# Side-chain replacements in a nanobody against a Chitinophagaceae lipid-binding hydrolase

The target, a lipid-binding hydrolase from Chitinophagaceae (possibly a single domain of it): MKKLIICITTITLVYLTSCQKKPDVGGTATQKMSNEWWVKLYDPGGTELTDFGHIATYNTSANTNNQIWIDDQGEIWDFKIKVNADPSNLSFSANQAVSVVDQYNIKVTVTDGKIIENGGHSKNGVITDSIYMKIEFEDDPGTVYTIRGHARTRFAEDDYH

The starting nanobody, numbered sequentially rather than by an antibody scheme: QVQLQESGGGLVQAGGSLRLSCAASGITISNFFKAWYRQTPGKQRERIAIILPRGFTDYVDSVKGRFTISRDDAKNTMYLQMNSLIPEDTAVYYCNLTRYPNNQVTEFWGRGTQVTVSS

Predicted complex (target, then binder):
């Protein structure tokens, strides 16, 4: 039991340390589009389905200037996909991208994906970038949800609980 | 015919606990948004807890830390564990299943179960 707990803690620490702690800052092709975000999921009528959940965007291992990962970390729908990205316009999209979530490889479509510099506010009113997308999931076909929110600050008092 | 049936309501003293169950028939709950709502007289029905198809949960502030929504897909049943009950929790509680096929809402409601918390 303690060995299993230690393994779980080790996996969590590796995940936390590999996510954002010491990337090669300024060395990624899509750095302006890489962040941690607090977002909500909205139904097609614009009604909130969730409070703030945590998602991440980051460069691909190939470090190209035309792709990023979006990873909702299981807090919205449970998806991780590569999307086409345009760093000059801060826009992104995907047409039936296959999620790499283990044993849940649904196709995900992203339209109207954008990051707006200084377009949002944190919990405590700090100006942050905002993120917005329309999104469709293979297991709920024909349904267009909205994910939108703002960048996470590095101050713990700005985090949602 | 789809049917949702709540059970587990009743009268309880403040500080007590209740567990509500919602058994579904005629439909499989696994791919639905699953929610508990409550309604007091003269007020609109309020969503207090939701569980997304993949298991993420969310609560209104007034019940966080006291109430827990859960599901058992094998029993086709969802639950609400209510701890540390206060008189303000007195309401009719409804279970709800919701999906949005083709951007249209499809939802099913239970008949409701009364919870009364005495001081």
């Amino acid at each position: 039991m303690k060995k299993l707990i230690i393994c779980i803690t080790t996996i969590t620490l590796v995940y936390l340390t590999s996510c954002q702690k010491k990337p090669d800052v300024g060395g990624t092709a899509t750095q302006k589009m890489s962040n941690e975000w607090w977002v909500k999921l909205y139904d097609p009528g614009g009604t909130e389905l969730t409070d703030f959940g945590h998602i991440a965007t980051y460069n691909t291992s190939a470090n190209t200037n035309n792709q990023i990962w979006i990873d909702d970390q299981g807090e919205i729908w449970d998806f991780k996909i590569k999307v086409n990205a345009d760093p000059s316009n801060l826009s992104f999209s995907a047409n039936q991208a296959v999620s790499v979530v283990d044993q849940y490889n649904i196709k995900v479509t992203v339209t109207d994906g954008k990051i707006i510099e200084n377009g949002g506010h944190s919990k405590n009113g700090v100006i942050t970038d905002s993120i917005y997308m329309k999104i469709e999931f293979e297991d709920d076909p024909g349904t267009v949800y909205t994910i939108r929110g703002h960048a996470r600050t590095r101050f713990a008092e700005d985090d949602y609980h | 015919q789809v049917q949702l049936q709540e059970s587990g309501g009743g009268l309880v003293q403040a500080g007590g606990s209740l567990r509500l169950s919602c058994a579904a028939s005629g439909i499989t709950i696994s791919n639905f948004f699953k929610a508990w709502y409550r309604q007091t007289p003269g007020k609109q029905r309020e969503r207090i807890a939701i569980i997304l198809p993949r298991g993420f949960t969310d609560y209104v502030d007034s019940v966080k830390g006291r109430f827990t929504i859960s599901r058992d897909d094998a029993k086709n049943t969802m639950y609400l564990q209510m701890n540390s009950l206060i008189p303000e929790d007195t309401a009719v509680y409804y279970c709800n299943l919701t999906r949005y096929p083709n951007n249209q809402v499809t939802e099913f409601w239970g008949r409701g179960t009364q919870v009364t918390v005495s001081s």

All structures and binding outcomes here are computed predictions, not measurements.

## I50L

Binder Ile50, in CDR2, only grazes target Leu49. With I50L in place, the target is predicted to be engaged better than by the starting design. Leucine lightly touches both Leu49 and Thr50 of the target, so its different branching may fit this loop better. The variant becomes the parent sequence, the best design so far, on which subsequent replacements are made.

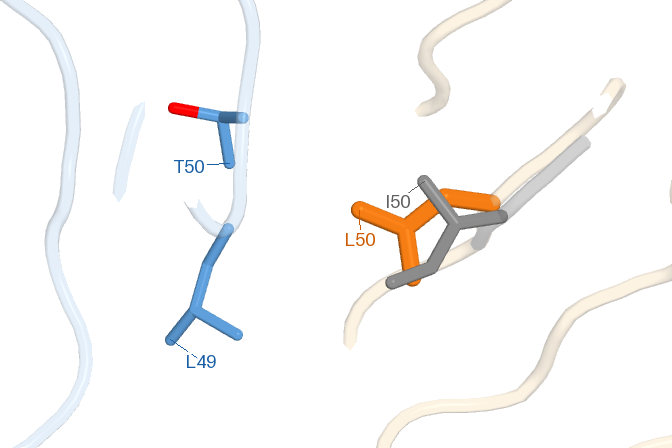
I50L beside target Leu49 and Thr50, with the old side chain gray, the new one orange and target residues blue. These views use one predicted model apiece and draw its polar contacts as dashes; the text counts only contacts that most of the models share.

## D58S

Binder Asp58, in CDR2, hydrogen-bonds to the backbone of target Asp51, bringing two negative charges close together. Put simply, D58S is expected to make this binder stick more tightly. Serine keeps the hydrogen bond and adds contact with target Thr50, while binder Arg54 gains contact with target Trp77, and binder Phe56 with target Gly53. Removing the repulsion while preserving the bond probably explains the gain. D58S is carried forward.

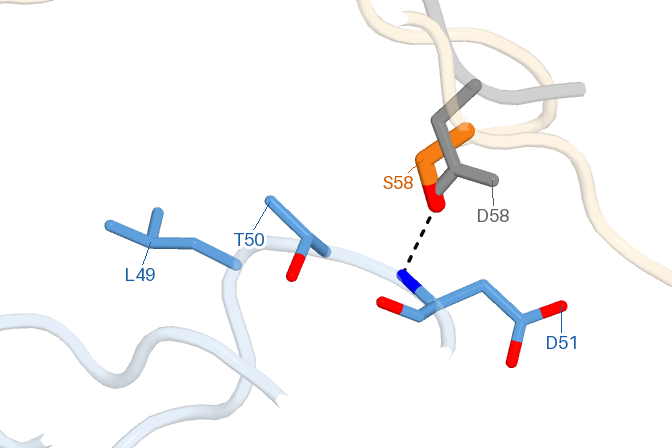
D58S with target Leu49, Thr50 and Asp51.

## F56Y

Binder Phe56, in CDR2, lies against target Thr50, Gly53, Glu75 and Ile76. Applied to this binder, F56Y yields a looser binder in the prediction. Tyrosine keeps most of these contacts but loses Gly53, and binder Arg54 leaves target Trp77. The added hydroxyl finds no hydrogen-bond partner here, which may leave these losses uncompensated. The parent sequence keeps Phe56.

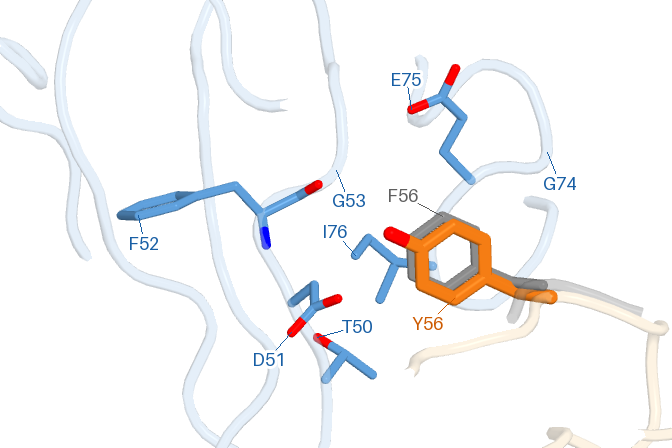
F56Y with target Thr50, Gly53, Glu75 and Ile76.

## F33I, L52R and N103F

Binder Phe33, in CDR1, rests on target Leu49, Trp77 and Tyr145. Binder Leu52, in CDR2, meets target Thr50, while binder Asn103, in CDR3, touches target Pro44 and Thr143 and hydrogen-bonds to the Val144 backbone. With F33I, L52R and N103F in place, predicted engagement is far worse than for the parent sequence. No reliable complex emerges, so contacts cannot show which replacement is responsible. All three are dropped.

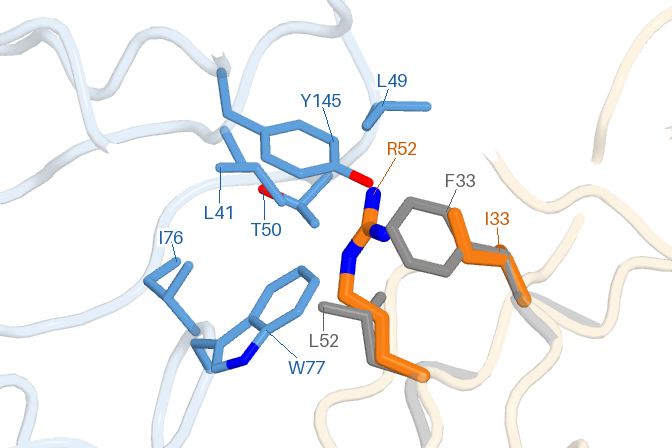
L52R and F33I laid onto the parent's pose, near target Leu49, Thr50, Trp77 and Tyr145.

## N103H

Here only binder Asn103 changes, the residue whose amide bonds to the backbone of target Val144. N103H makes the binder stick much less tightly in the model. Histidine forms hydrogen bonds with target Gly142 and Thr143, but loses the Val144 bond and the contact with Pro44. The ring probably cannot reproduce the geometry of the smaller amide, so Asn103 stays.

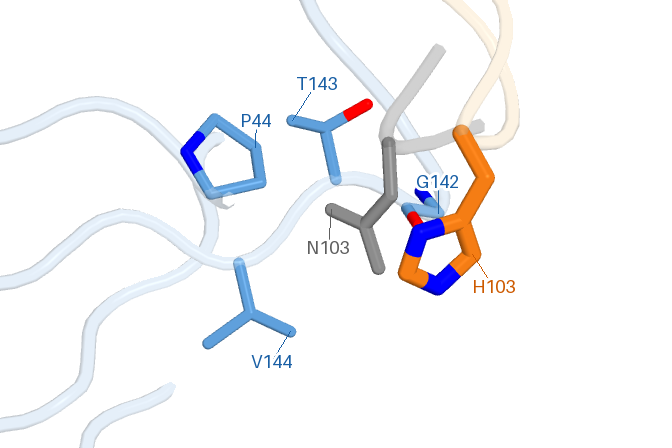
N103H with target Pro44, Gly142, Thr143 and Val144.

## R54S

Binder Arg54, in CDR2, forms a salt bridge with target Asp78 and lies along target Trp77 and Tyr104. R54S yields a far looser predicted binder, with no dependable placement on the target. Serine presumably lacks both the charge to pair with Asp78 and the length to reach the aromatic rings. Arg54 is retained.

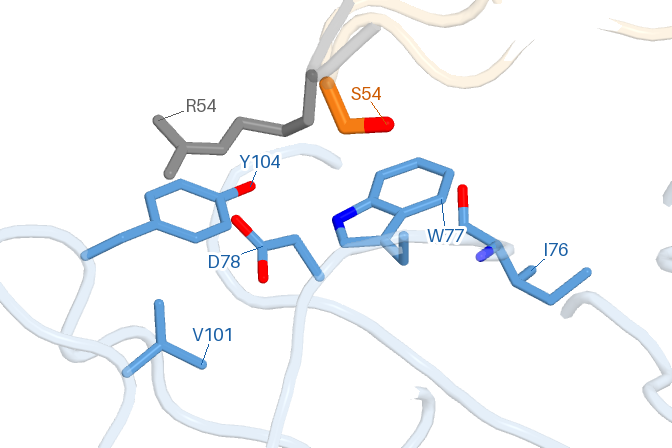
R54S laid onto the parent's pose, near target Trp77, Asp78 and Tyr104.

## F56R

The ring of binder Phe56 spans target Thr50, Gly53, Glu75 and Ile76. With F56R in place, the target is predicted to be engaged about as well as by the parent sequence. Arginine still touches Thr50, Glu75 and Ile76, forms a salt bridge with target Asp51, and hydrogen-bonds to the backbones of Asp51, Phe52 and Glu75. However, binder Arg54 loses packing against target Trp77 and Asp78, and binder Leu52 trades target Thr50 for Trp77. Gains and losses seem to cancel, and the parent sequence is unchanged.

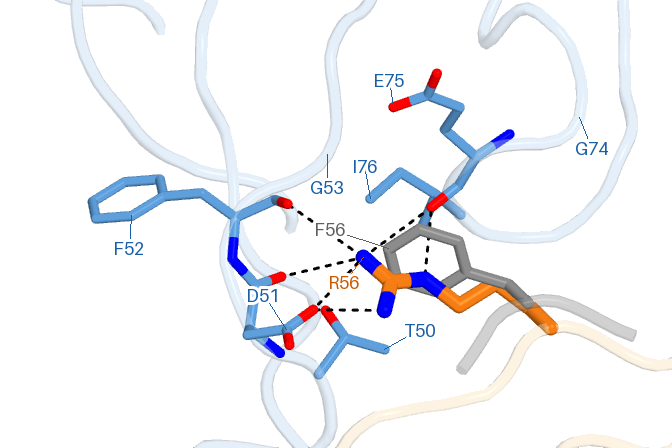
F56R with target Thr50, Asp51, Phe52, Glu75 and Ile76.

## S58G

Binder Ser58 sits against target Thr50 and Asp51, hydrogen-bonding to the latter's backbone. Put simply, S58G is expected to weaken binding greatly. Glycine merely brushes Asp51, although the backbone of binder Tyr59 now bonds to that residue. Losing serine's hydroxyl and packing, perhaps along with added flexibility, is the likely cost. Ser58 stays.

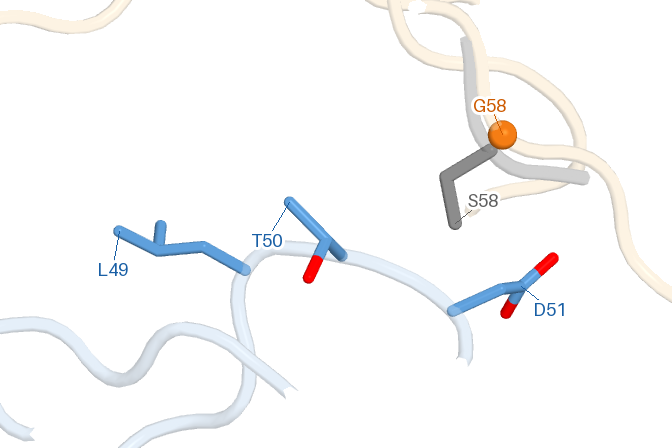
S58G with target Leu49, Thr50 and Asp51.

## L52K

Binder Leu52 offers a nonpolar surface to target Thr50. L52K yields a much looser binder in the prediction, and the complex cannot be modelled with confidence. A charged amine may be poorly tolerated among the nearby nonpolar target residues Leu41, Ile76 and Trp77. The parent sequence keeps Leu52.

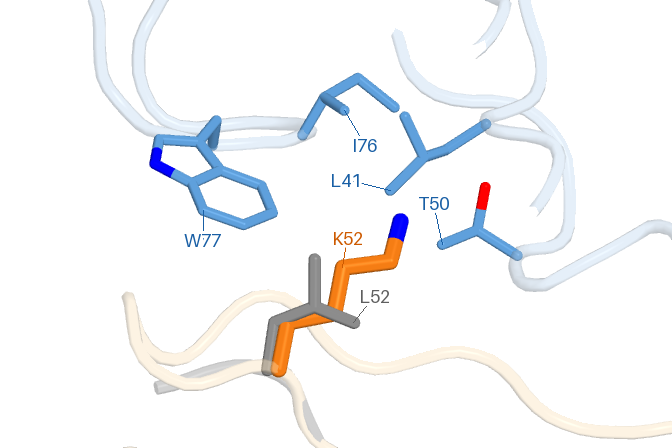
L52K laid onto the parent's pose, near target Leu41, Thr50, Ile76 and Trp77.

## F33W

Binder Phe33 occupies the hydrophobic patch formed by target Leu49, Trp77 and Tyr145. With F33W in place, computed engagement falls far below that of the parent sequence. No trustworthy binding mode is found. Tryptophan is also aromatic, so the likely problem is that its larger ring system does not fit. Phe33 is kept.

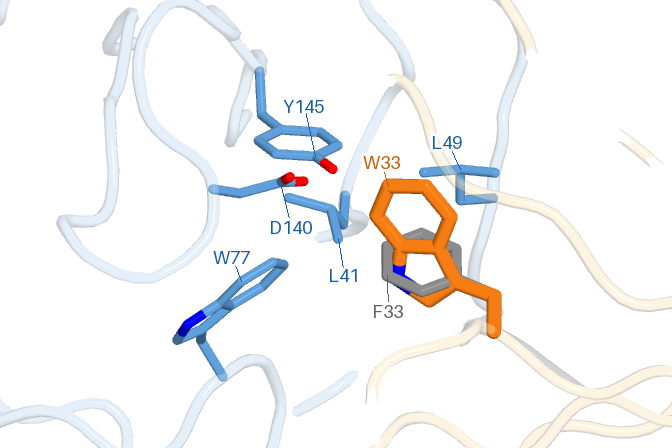
F33W laid onto the parent's pose, near target Leu49, Trp77 and Tyr145.

## R54E

Binder Arg54 pairs its positive charge with target Asp78, beside target Trp77 and Tyr104. R54E is predicted to make the binder stick far less tightly, and its position on the target becomes uncertain. Glutamate would replace attraction to Asp78 with repulsion. Since neutral serine also fares badly, losing arginine may be costly enough by itself. The replacement is dropped.

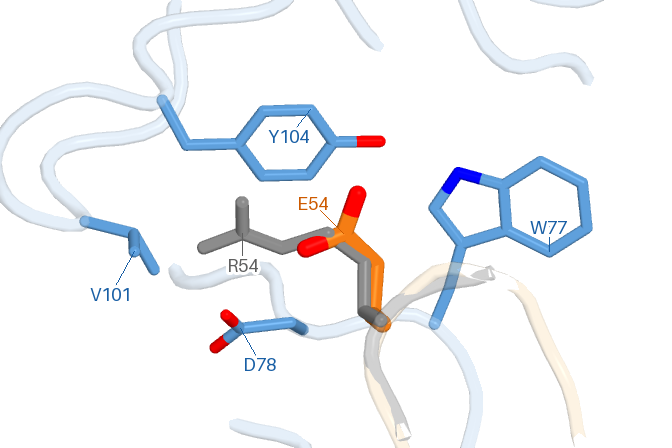
R54E laid onto the parent's pose, near target Trp77, Asp78 and Tyr104.

## F56M

Binder Phe56 bridges target Thr50 and Gly53 on one side and Glu75 and Ile76 on the other. F56M yields a far looser modelled binder. Methionine keeps Glu75 and Ile76 but shifts toward target Trp77 and Asp78, abandoning Thr50 and Gly53. Binder Ser58 also loses its hydrogen bond to target Asp51. Phenylalanine, tyrosine and arginine all end in flat groups and retain Thr50, which suggests that shape matters more here than hydrophobicity. Phe56 stays.

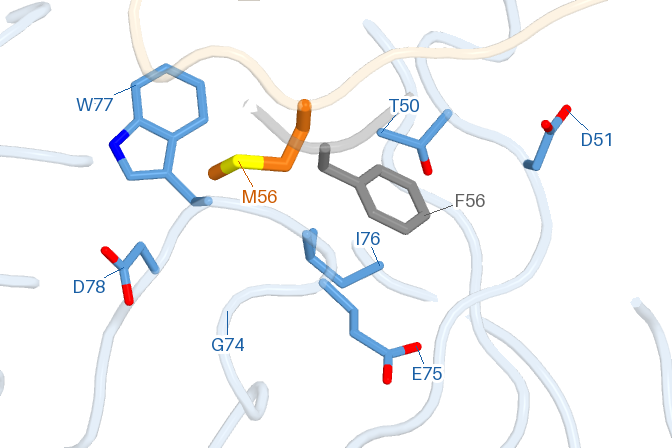
F56M with target Thr50, Glu75, Ile76, Trp77 and Asp78.

## L50T, L52E and Y100M

Binder Leu50 and Leu52 both contact target Thr50. Binder Tyr100, in CDR3, lies against target Asp43, Pro44, Leu49 and Tyr145, hydrogen-bonding to Asp43 and, through its backbone, to Thr143. With L50T, L52E and Y100M in place, the target is predicted to be engaged far worse, and no credible complex results. The variant makes two nonpolar positions polar and removes a well-connected ring, but these effects cannot be separated. None is carried forward.

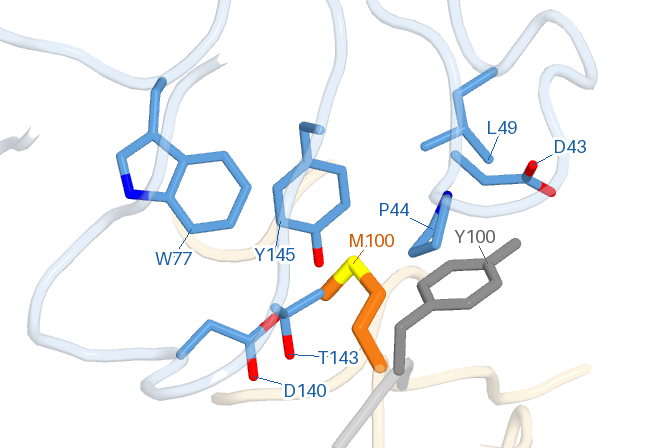
Y100M laid onto the parent's pose, near target Asp43, Pro44, Leu49 and Tyr145.

## S58R

Binder Ser58 touches target Thr50 and bonds to the backbone of target Asp51. Put simply, S58R is expected to loosen the binder's grip greatly. Arginine forms a salt bridge with Asp51 and bonds to the backbone of target Glu75, but serine's hydrogen bond disappears. Binder Phe56 also loses target Thr50 and Gly53, and binder Arg54 loses target Trp77. The long side chain probably disturbs its neighbours more than the salt bridge can repay, so Ser58 remains.

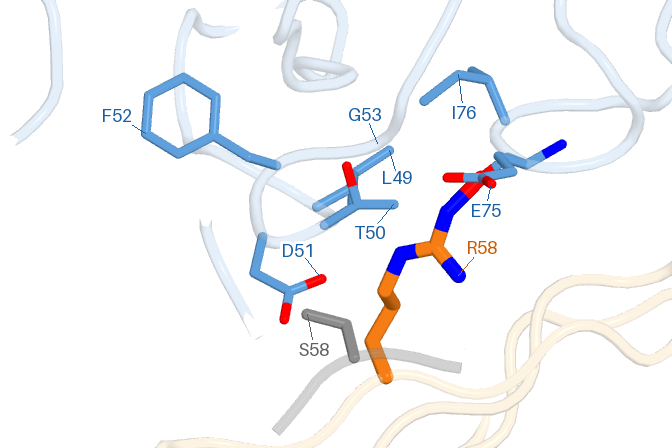
S58R with target Thr50, Asp51, Gly53 and Glu75.

## L50I, F56Y and P101L

Binder Leu50 contacts target Thr50, binder Phe56 covers target Thr50, Gly53, Glu75 and Ile76, and binder Pro101, in CDR3, only skims target Thr143. Together, L50I, F56Y and P101L yield a tighter predicted binder and become the new parent sequence.

The restored Ile50 just grazes target Leu49. Tyr56 again lacks the Gly53 contact, but now hydrogen-bonds to the backbone of target Phe52. Leu101 rests against target Asp140 and bonds through its backbone to Thr143, while binder Asn102 and Asn103 gain backbone-to-backbone bonds with target Pro141 and Gly142, respectively. Unlike proline, leucine has a backbone NH, which may help the loops pair. Still, no variant isolates P101L, so the credit belongs to the combination, even though Ile50 and Tyr56 were each less favored earlier.

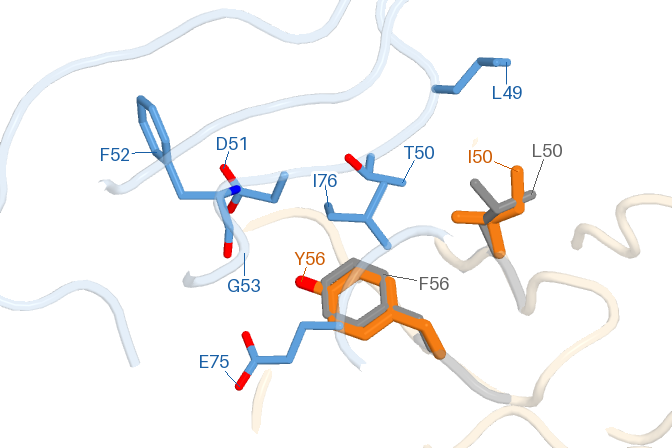
F56Y and L50I with target Leu49, Thr50, Phe52, Glu75 and Ile76.

## Y59L, Y100V and L101H

Binder Tyr59, in CDR2, lightly touches target Asp51. Binder Tyr100 contacts target Asp43, Pro44, Leu49, Thr143 and Tyr145, and binder Leu101 meets target Asp140 and Thr143. With Y59L, Y100V and L101H in place, predicted engagement is far worse than for the parent sequence. The nanobody docks differently: Val100 meets target Ile106 and Glu138, His101 meets target Gln103, and Leu59 brushes target Asp43. Losing the original CDR3 contacts may explain the move, though no single replacement can be blamed. All are dropped.

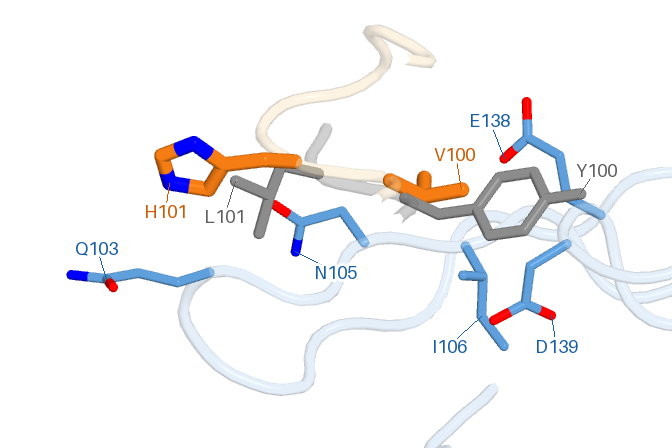
Y100V and L101H, with the old binder laid onto the new pose, near target Gln103, Ile106 and Glu138.

## R54E in the updated parent sequence

Binder Arg54 still forms its salt bridge with target Asp78 and lies against target Tyr104. R54E again makes the binder stick far less tightly in the model, with no reliable docking position. The updated parent sequence apparently depends on this charge pairing too, and Arg54 stays.

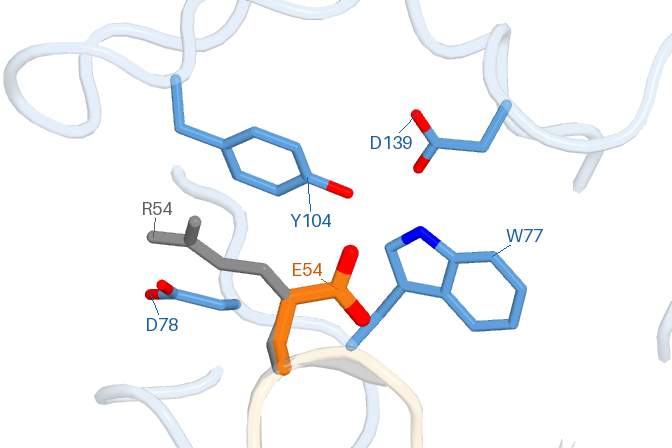
R54E laid onto the parent's pose, near target Trp77, Asp78 and Tyr104.

## What the predictions favor against this target

The best design overall carries F56Y, D58S and P101L, with position 50 back to isoleucine. It is predicted to bind far better than the starting nanobody, with a confidently modelled interface.

Its sequence is: QVQLQESGGGLVQAGGSLRLSCAASGITISNFFKAWYRQTPGKQRERIAIILPRGYTSYVDSVKGRFTISRDDAKNTMYLQMNSLIPEDTAVYYCNLTRYLNNQVTEFWGRGTQVTVSS

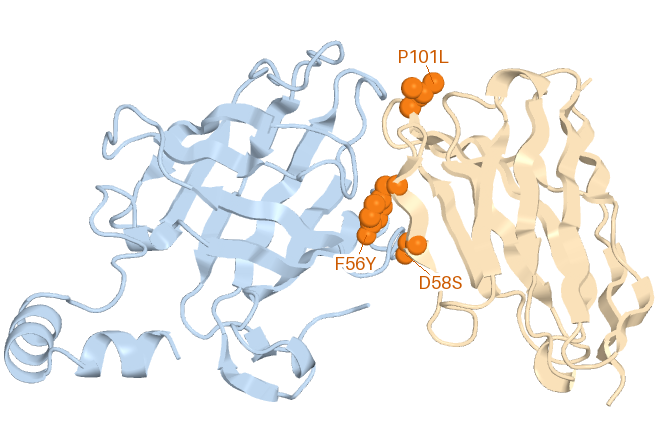
The final complex, with the target pale blue, the binder pale orange and side chains that differ from the start as orange spheres.

In CDR1 and CDR2, the predictions favor Phe33 on the hydrophobic patch of target Leu49, Trp77 and Tyr145, nonpolar Leu52 against target Thr50 and Ile76, and positively charged Arg54 opposite target Asp78. Binder position 56 suits a flat group that reaches target Thr50: phenylalanine, arginine or, in the final combination, tyrosine. Position 58 suits a small, neutral hydrogen-bonding residue, serine, beside target Asp51. Position 50 accommodates leucine or isoleucine.

In CDR3, the favored design pairs Arg99 with target Asp140, sets Tyr100 against target Asp43, Pro44, Leu49 and Tyr145, and uses Leu101, Asn102 and Asn103 to hydrogen-bond along the target loop from Pro141 to Val144. Framework Arg47 bonds to the backbone of target Glu48 and Leu49, and framework Lys64 pairs with target Asp51, although these two positions and Arg99 are never varied.

The predictions argue against tryptophan at binder position 33, charge at 52, serine or glutamate at 54, methionine at 56, glycine or charge at 58, and histidine at 103. Both variants that replace Tyr100 also fare badly, though alongside other changes. A new salt bridge is no guarantee of better predicted binding when it costs the neighbouring residues their contacts.